# Nanobody replacements against D-alanine--poly(phosphoribitol) ligase subunit 2

The target was D-alanine--poly(phosphoribitol) ligase subunit 2 from Fournierella.

Target sequence: MNEAQFEQKVRCLLAEACGSSAALNEGADLLETGLLDSLALITLLAGLEDMGVEIQPTQVERDAFRTADSIAELCKTFARQAGVVV

Starting nanobody, numbered sequentially along the chain: DVQLQESGGGSVQAGGSLTLSCTASGLTFSILFMGWYRQAPGKERELIATILSSGITDYKDSVQGRFIITRDNTGDNTKSTVTLQMNRLKPEDTAVYYCNTYSLRTNRDTWGQGTRVTVSS

Predicted complex (target, then binder):
């Protein structure tokens, strides 16, 4: 799939995992607000694995999970390395 | 096997309304979302409205406030109908509209055949 399609799926997965479309608001701090709690993060990572993307959260800077945009960029980087996107 | 059946396209004057419908059948496992894409001549297919399995909706800015996506999951877990109410239509909304579903478990998109919407000024 192309990067734009992949990013759209990641954003949908993030909103589903957090239980709110507020997770997608520009500049929303998912860590400070608690929208991306432990359960949401596990749900997000499991969905990414189903898409062929594995991310070990302990090997990535915490700030990479702070916003929808930073998560999207992180996921695209791993998707390129995994050959999921072209 | 998921199958999508679209209906409701056609021609309308600017300022008018149309309702698109998409029935998904053969749903044997949960889908992450159902949505509507559109493709204008010479343009890439773009996602304009989504509804997640949880019921959360999201819209592209160009249709926000004019288009309303809803879903009806009544009765049968193997079927779902998604509706796109398109109001205050503009000539720039002219496109082929595609229904789409995505399943995480299979990592698979399913697409409808598309329905043409023409908005004349």
């Amino acid at each position: 799939m192309n990067e734009a399609q992949f990013e759209q799926k990641v954003r949908c997965l993030l909103a589903e995992a957090c239980g709110s479309s507020a997770a997608l608001n520009e500049g929303a701090d998912l860590l400070e607000t608690g929208l991306l709690d432990s359960l949401a993060l596990i749900t997000l990572l499991a969905g990414l694995e189903d898409m062929g993307v594995e991310i070990q959260p302990t090997q990535v800077e915490r700030d990479a999970f702070r916003t929808a945009d930073s998560i999207a960029e992180l996921c695209k980087t791993f998707a390129r390395q995994a050959g999921v996107v072209v | 096997d998921v199958q999508l059946q679209e209906s409701g396209g056609g021609s309308v004057q600017a300022g008018g309304s149309l309702t698109l419908s998409c029935t998904a059948s053969g749903l044997t496992f949960s889908i992450l979302f159902m949505g509507w894409y559109r493709q204008a001549p010479g343009k890439e297919r773009e996602l304009i409205a989504t509804i997640l399995s949880s019921g959360i909706t999201d819209y592209k800015d160009s249709v926000q406030g004019r288009f309303i996506i809803t879903r009806d999951n009544t009765g049968d877990n193997t079927k779902s109908t998604v509706t796109l109410q398109m109001n205050r239509l503009k000539p720039e909304d002219t496109a082929v509209y595609y229904c789409n579903t995505y399943s995480l478990r299979t990592n698979r998109d399913t697409w409808g055949q598309g329905t043409r919407v023409t908005v004349s000024s």

Every structure and change in binding described here was predicted by computation, and none was measured.

## L to V at position 32, D to T at 58, D to E at 109

The first candidate replaced L with V at position 32 in CDR1, D with T at 58 in CDR2, and D with E at 109 in CDR3. It was expected to be a much weaker binder than the starting design.

Binder L32 had rested against target C12, L13 and E16, D58 had grazed target L24, and D109 had formed a salt bridge with target K9. The candidate could not be placed reliably on the target. V is shorter than L, and E holds its charge farther out than D, so either could have disturbed the fit.

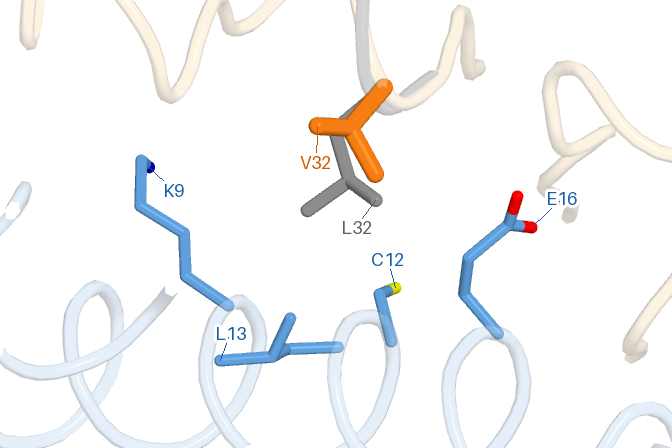
L to V at position 32 beside target K9, C12, L13 and E16, with the old side chain gray, the new one orange and target residues blue. Here and below, any dashes link polar atoms that lie close in one sampled model; the text follows the consensus of the predictions, so the two can differ.

## L to F at position 52, D to E at 58, Y to E at 102

Two CDR2 replacements, L to F at position 52 and D to E at 58, accompanied Y to E at 102 in CDR3. The prediction was for a far weaker binder.

Binder L52 had lain against target C12, A15 and E16, D58 near target L24, and Y102 against target K9. No dependable complex emerged. F may have been too bulky, or a charge next to K9 may have been a poor substitute for an aromatic ring.

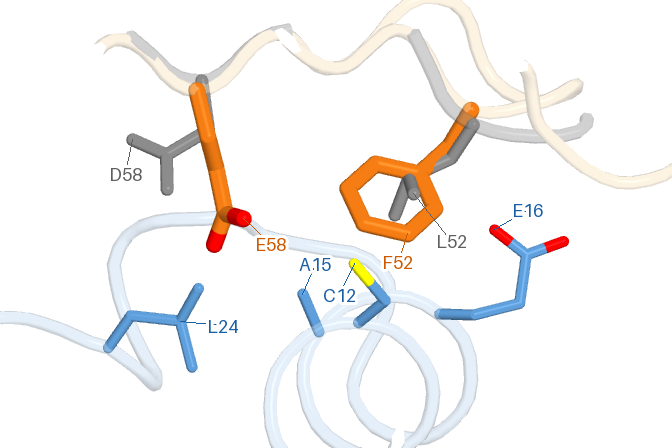
L to F at position 52 and D to E at 58, overlaid on the earlier pose near target C12, A15, E16 and L24.

## F to W at position 33

Changing only F to W at position 33 in CDR1 was expected to make a much weaker binder.

Binder F33 had sat against target K9 and C12, about one helical turn apart. With W, the binding position became uncertain, which suggested too little room for a double ring there.

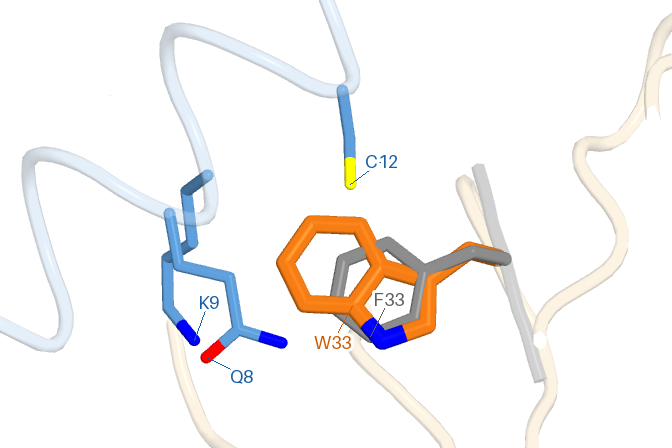
F to W at position 33 near target Q8, K9 and C12.

## L to P at position 104

This candidate carried L to P at position 104 in CDR3 and was predicted to be a far weaker binder.

Binder L104 had covered target G47 and M51, and no trustworthy pose was found without it. P has less reach and restricts the backbone, which this version of the loop may have accommodated poorly.

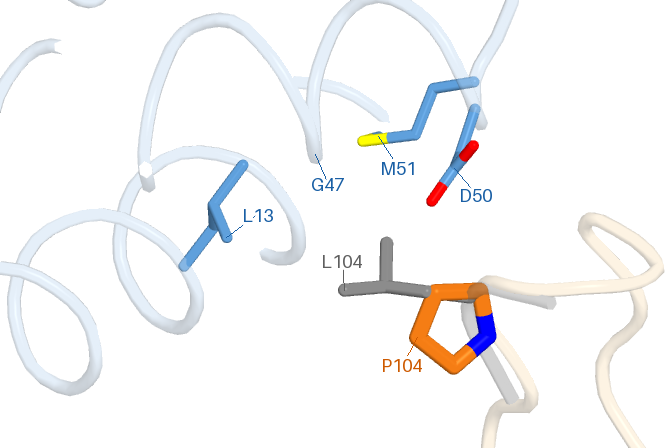
L to P at position 104, overlaid on the earlier pose near target L13, G47, D50 and M51.

## L to I at position 32

Replacing L with I at position 32 gave a design expected to be a much weaker binder, so the starting sequence remained the best design so far.

The fit of binder L32 against target C12, L13 and E16 gave way to an unresolved pose. L and I have the same size and similar hydrophobicity, but I branches closer to the backbone. Shape therefore seemed to matter here.

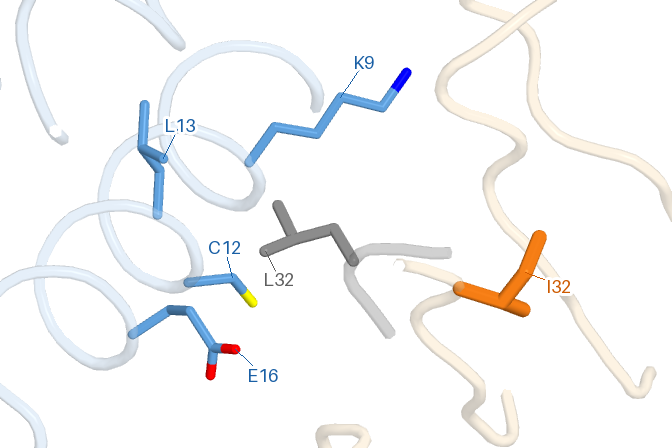
L to I at position 32, overlaid on the earlier pose near target K9, C12, L13 and E16.

## S to N at position 53, Y to W at 102, L to P at 104

Here S to N at position 53 in CDR2 joined Y to W at 102 and L to P at 104. The candidate was expected to be a stronger binder and became the best design so far, carrying all three forward.

Binder W102 kept the contact that Y had made with target K9 and also reached L13 and M51. P104 lay against target L13 and G47 instead of G47 and M51. N53 only brushed target E16, where S had made a hydrogen bond. Elsewhere, binder I56 gained target A15, while binder F33 lost target K9 and framework L47 lost target Q8.

P104 alone had fared badly, so its effect evidently depended on its companions. The broad ring of W102 may have covered hydrophobic surface that L104 vacated, although its contribution was not isolated.

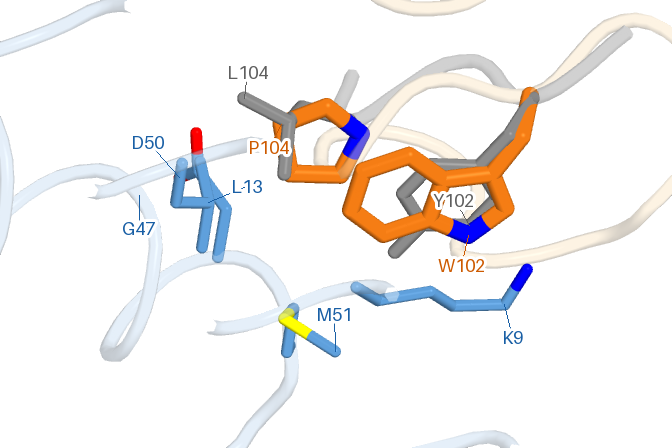
L to P at position 104 and Y to W at 102 near target K9, L13, G47, D50 and M51.

## F to L at position 33, N to V at 53, P to K at 104

With F to L at position 33, N to V at 53 and P to K at 104, the design was expected to be a comparable binder. It was not kept.

The nanobody shifted on the target. Binder L33 met target Q8 and K9 rather than C12, V53 lost the light touch on E16, and K104 retained L13 but not G47. Binder S54 lost its hydrogen bonds to target E16, and I56 exchanged target A15 for L24. Meanwhile, binder T50 gained a hydrogen bond to target Q8, and binder L47 reached target A4. Gains and losses apparently balanced.

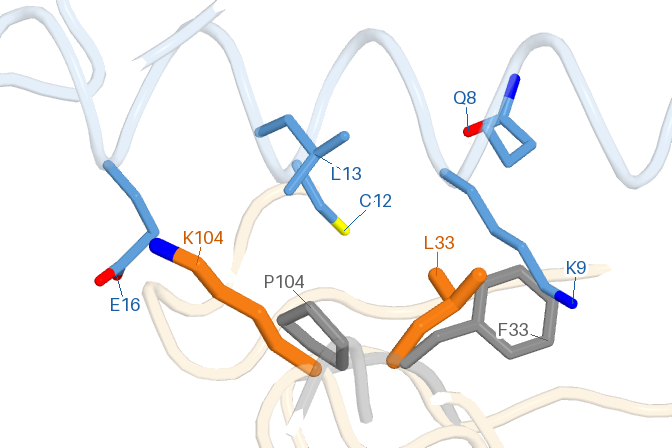
P to K at position 104 and F to L at 33 near target Q8, K9, C12, L13 and E16, with the old binder overlaid on the new pose.

## W to Y at position 102, P to H at 104, N to Y at 107

CDR3 received W to Y at position 102, P to H at 104 and N to Y at 107. A much weaker binder was predicted.

Binder W102 had spanned target K9, L13 and M51, with P104 on L13 and G47 and N107 on M51. The new pose was too uncertain to interpret. Shrinking one ring while enlarging two nearby side chains may have spoiled the loop's fit.

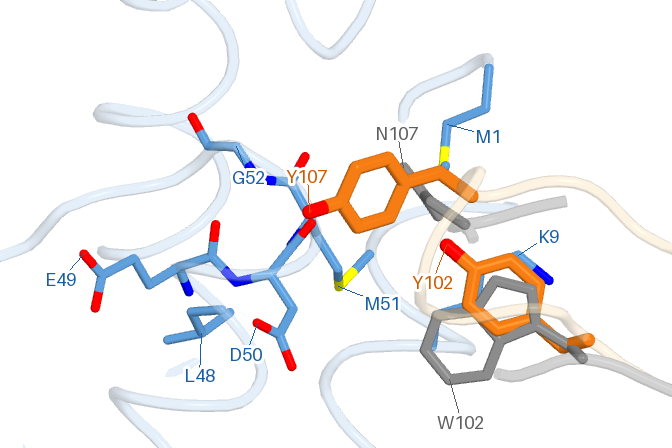
W to Y at position 102 and N to Y at 107, overlaid on the earlier pose near target K9, D50 and M51.

## N to Y at position 53, W to Q at 102, R to H at 105

Combining N to Y at position 53, W to Q at 102 and R to H at 105 in CDR3 was expected to yield a far weaker binder.

Binder N53 and R105 had only skimmed target E16 and D50, respectively, whereas W102 had covered target K9, L13 and M51. No convincing pose remained. Exchanging that ring for polar Q was a plausible cause, though the other replacements could have contributed.

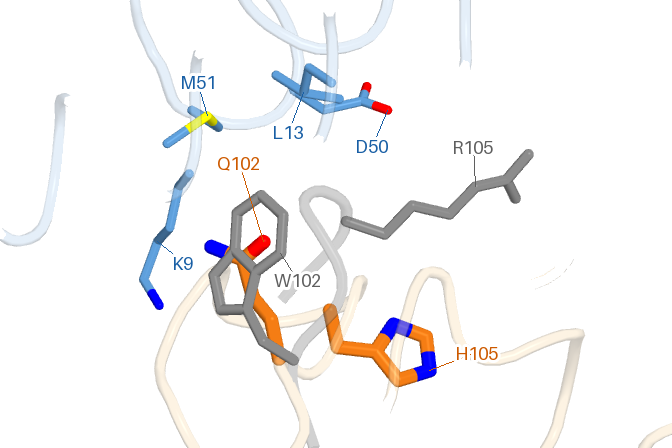
W to Q at position 102 and R to H at 105, overlaid on the earlier pose near target K9, L13, D50 and M51.

## S to K at position 54

The single replacement S to K at position 54 in CDR2 was expected to give a stronger binder, and it entered the best design so far.

Binder S54 had hydrogen-bonded to target E16 through both backbone and side chain. K54 kept the backbone bond, bonded to E16's own backbone and lay against that residue. The longer side chain probably helped by adding contact surface. Its positive charge may also have suited the acidic neighbor, although no salt bridge appeared.

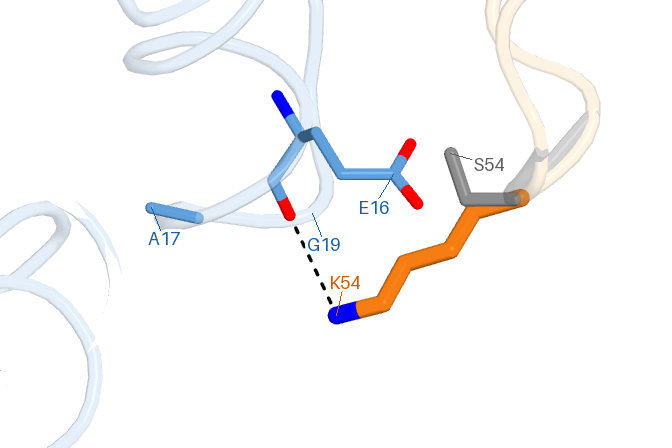
S to K at position 54 near target E16, A17 and G19.

## T to N at position 106

Next came T to N at position 106 in CDR3. Predicted to be a stronger binder, this candidate became the best design so far.

Neither side chain touched the target consistently, so the contacts did not explain the gain.

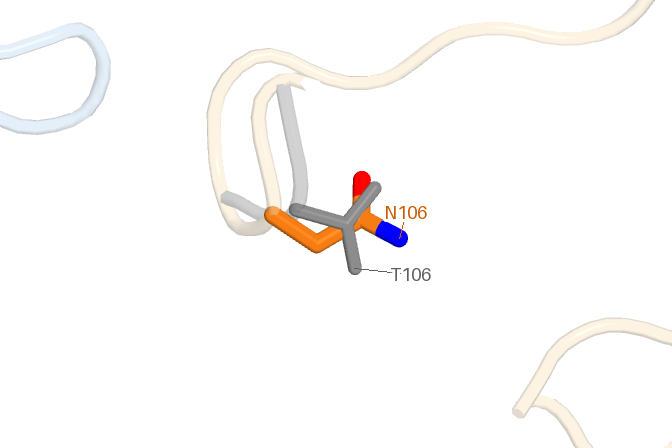
T to N at position 106, with no target residue close enough to be drawn.

## L to I at position 32, K to I at 54, P to R at 104

This candidate brought together L to I at position 32, K to I at 54 and P to R at 104. It was expected to be a much weaker binder.

Binder L32 had contacted target C12, L13 and E16, K54 had bonded to E16, and P104 by now touched L13, G47 and M51. The variant had no reliable placement. I32 had already been unfavorable alone, and I54 could offer no side-chain hydrogen bond.

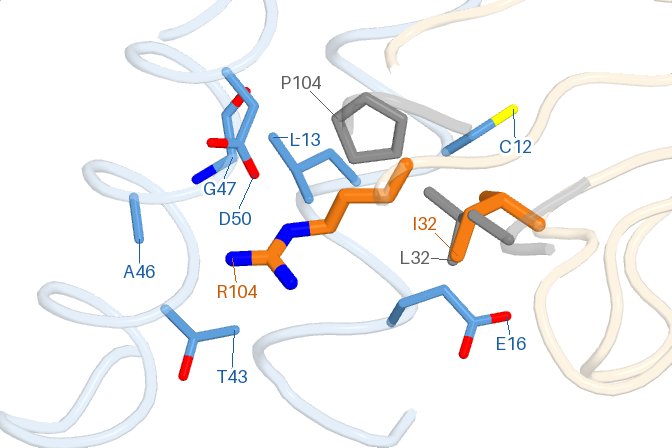
P to R at position 104 and L to I at 32 near target C12, L13, E16, G47 and D50.

## L to I at position 32, L to R at 52, I to V at 56

L to I at position 32 was also tried with L to R at 52 and I to V at 56 in CDR2. The model anticipated a far weaker binder.

Binder L32 and L52 had shared target C12 and E16, while I56 had rested on A15 and the G19, S20 and S21 stretch. The resulting complex was poorly defined. Because I32 might have accounted for this alone, little could be concluded about R52 or V56.

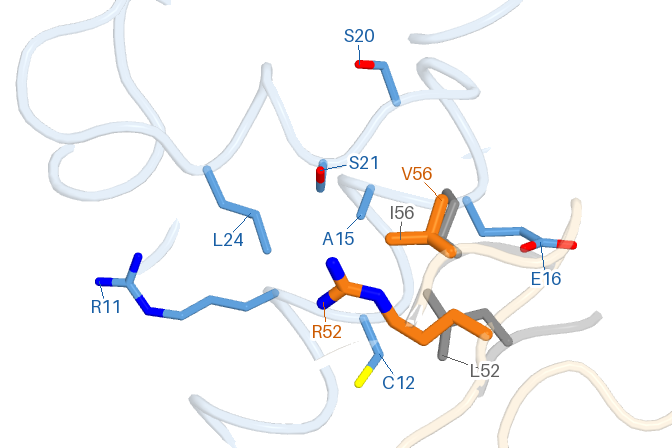
L to R at position 52 and I to V at 56, overlaid on the earlier pose near target C12, A15, E16, S20 and S21.

## T to Y at position 50, K to R at 54, N to M at 107

T to Y at position 50 in CDR2, K to R at 54 and N to M at 107 together were expected to make a stronger binder. All three passed into the best design so far.

Binder T50 had made no lasting contact, but Y50 reached target C12. R54 preserved K's interactions with target E16, and M107 touched target M51 as N had. Binder W102 traded target M51 for C12, and P104 lost target L13. Fuller coverage of C12 and a nonpolar partner for M51 were both reasonable explanations, but neither was tested separately.

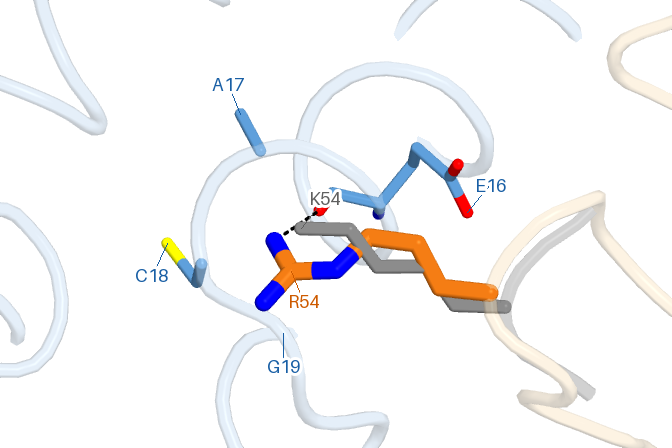
K to R at position 54 near target E16, A17, C18 and G19.

## F to H at position 33, I to S at 56, P to I at 104

The replacements F to H at position 33, I to S at 56 and P to I at 104 produced a candidate expected to be a much weaker binder.

Binder F33 had covered target C12, I56 had lain along A15, G19, S20 and S21, and P104 had met G47 and M51. The new arrangement could not be established. H and S are more polar than the residues they replaced, so lost hydrophobic packing may have contributed.

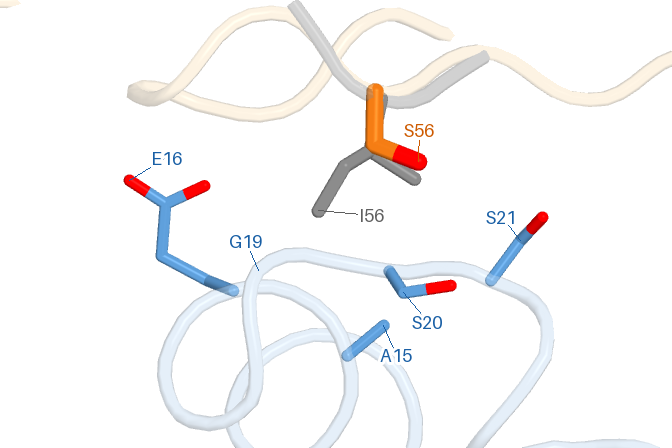
I to S at position 56, overlaid on the earlier pose near target A15, E16, G19, S20 and S21.

## L to F at position 32, L to G at 52, R to G at 54

For L to F at position 32, L to G at 52 and R to G at 54, the expectation was a far weaker binder.

This time the pose could be read. Binder F32 lost L's contacts with target L13 and E16. G52 left target C12 and scarcely reached E16, while G54 kept only its backbone hydrogen bond to E16. Binder P104 also came away from target G47 and M51. Binder F33 picked up target L13 and E16, and L47 regained target Q8, but these gains apparently could not offset the stripped CDR2 side chains and other losses.

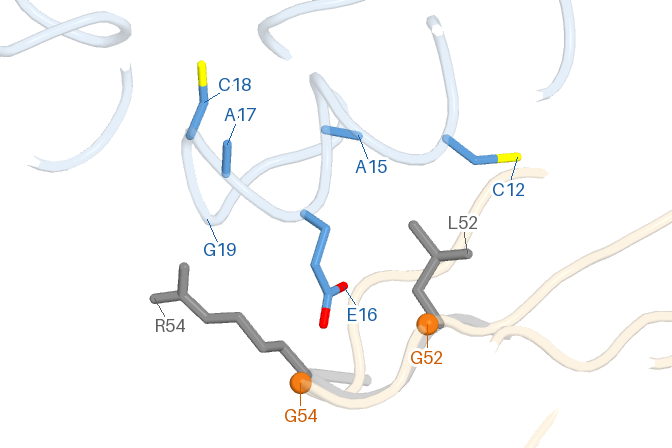
R to G at position 54 and L to G at 52 near target C12, A15, E16 and G19.

## N to S at position 53, R to S at 54, W to F at 102

This candidate restored two starting residues, N to S at position 53 and R to S at 54, and added W to F at 102. It was expected to be a much weaker binder and was set aside.

Binder N53 had grazed target E16, R54 had bonded and packed against it, and W102 had touched target K9 and C12. No credible pose was obtained. S54 reversed an earlier gain, and the smaller F102 may have covered the helix less well.

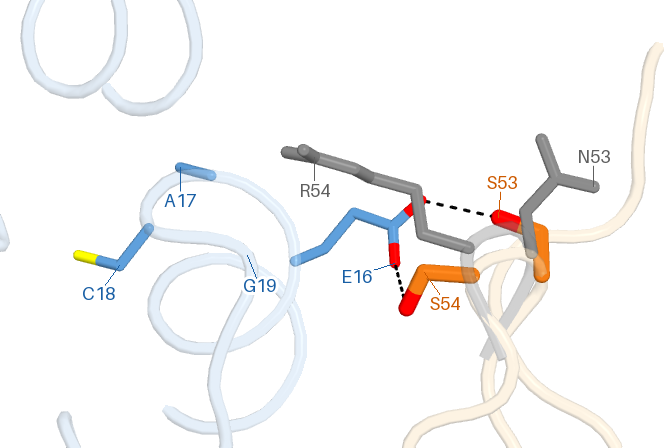
R to S at position 54 and N to S at 53, overlaid on the earlier pose near target E16, A17, C18 and G19.

## The final design

The best design overall carried Y50, N53, R54, W102, P104, N106 and M107. It was expected to be a much stronger binder than the starting nanobody, and its interface was modelled with confidence.

Final sequence: DVQLQESGGGSVQAGGSLTLSCTASGLTFSILFMGWYRQAPGKERELIAYILNRGITDYKDSVQGRFIITRDNTGDNTKSTVTLQMNRLKPEDTAVYYCNTWSPRNMRDTWGQGTRVTVSS

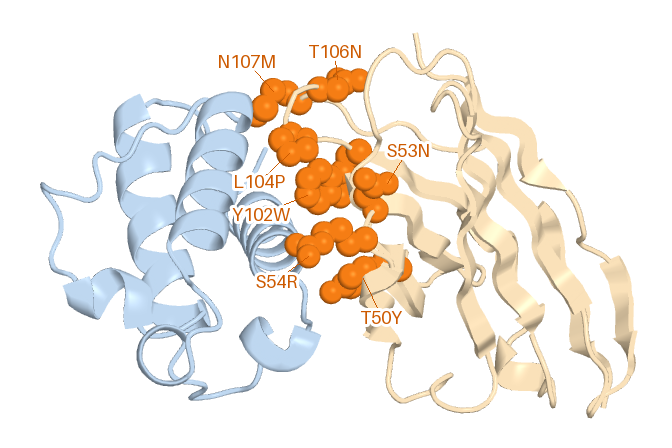
The whole final complex, with the target pale blue, the binder pale orange and side chains that differ from the start as orange spheres.

## What this target wants from a binder

The predictions favored hydrophobic and aromatic cover along the target helix bearing K9, C12, L13 and E16. Binder F33, Y50, L52 and W102 surrounded C12, L32 met L13 and E16, and I56 extended onto A15 and G19 to S21. At binder position 54, they favored a long, positively charged hydrogen-bond donor, K or R, against target E16.

At the target's other helical patch, the preferred design placed compact P104 on G47 and M51, with nonpolar M107 also on M51. Salt bridges joined binder R105 to target D50 and binder D109 to target K9. N106 was favored without an evident contact.

The clearest things to avoid were I at binder position 32, W at 33, and P at 104 in the starting loop, since P was favored only alongside N53 and W102. The predictions also went against shrinking W102, changing L52, and shortening I56 or the side chain at 54, although that evidence came largely from combined replacements.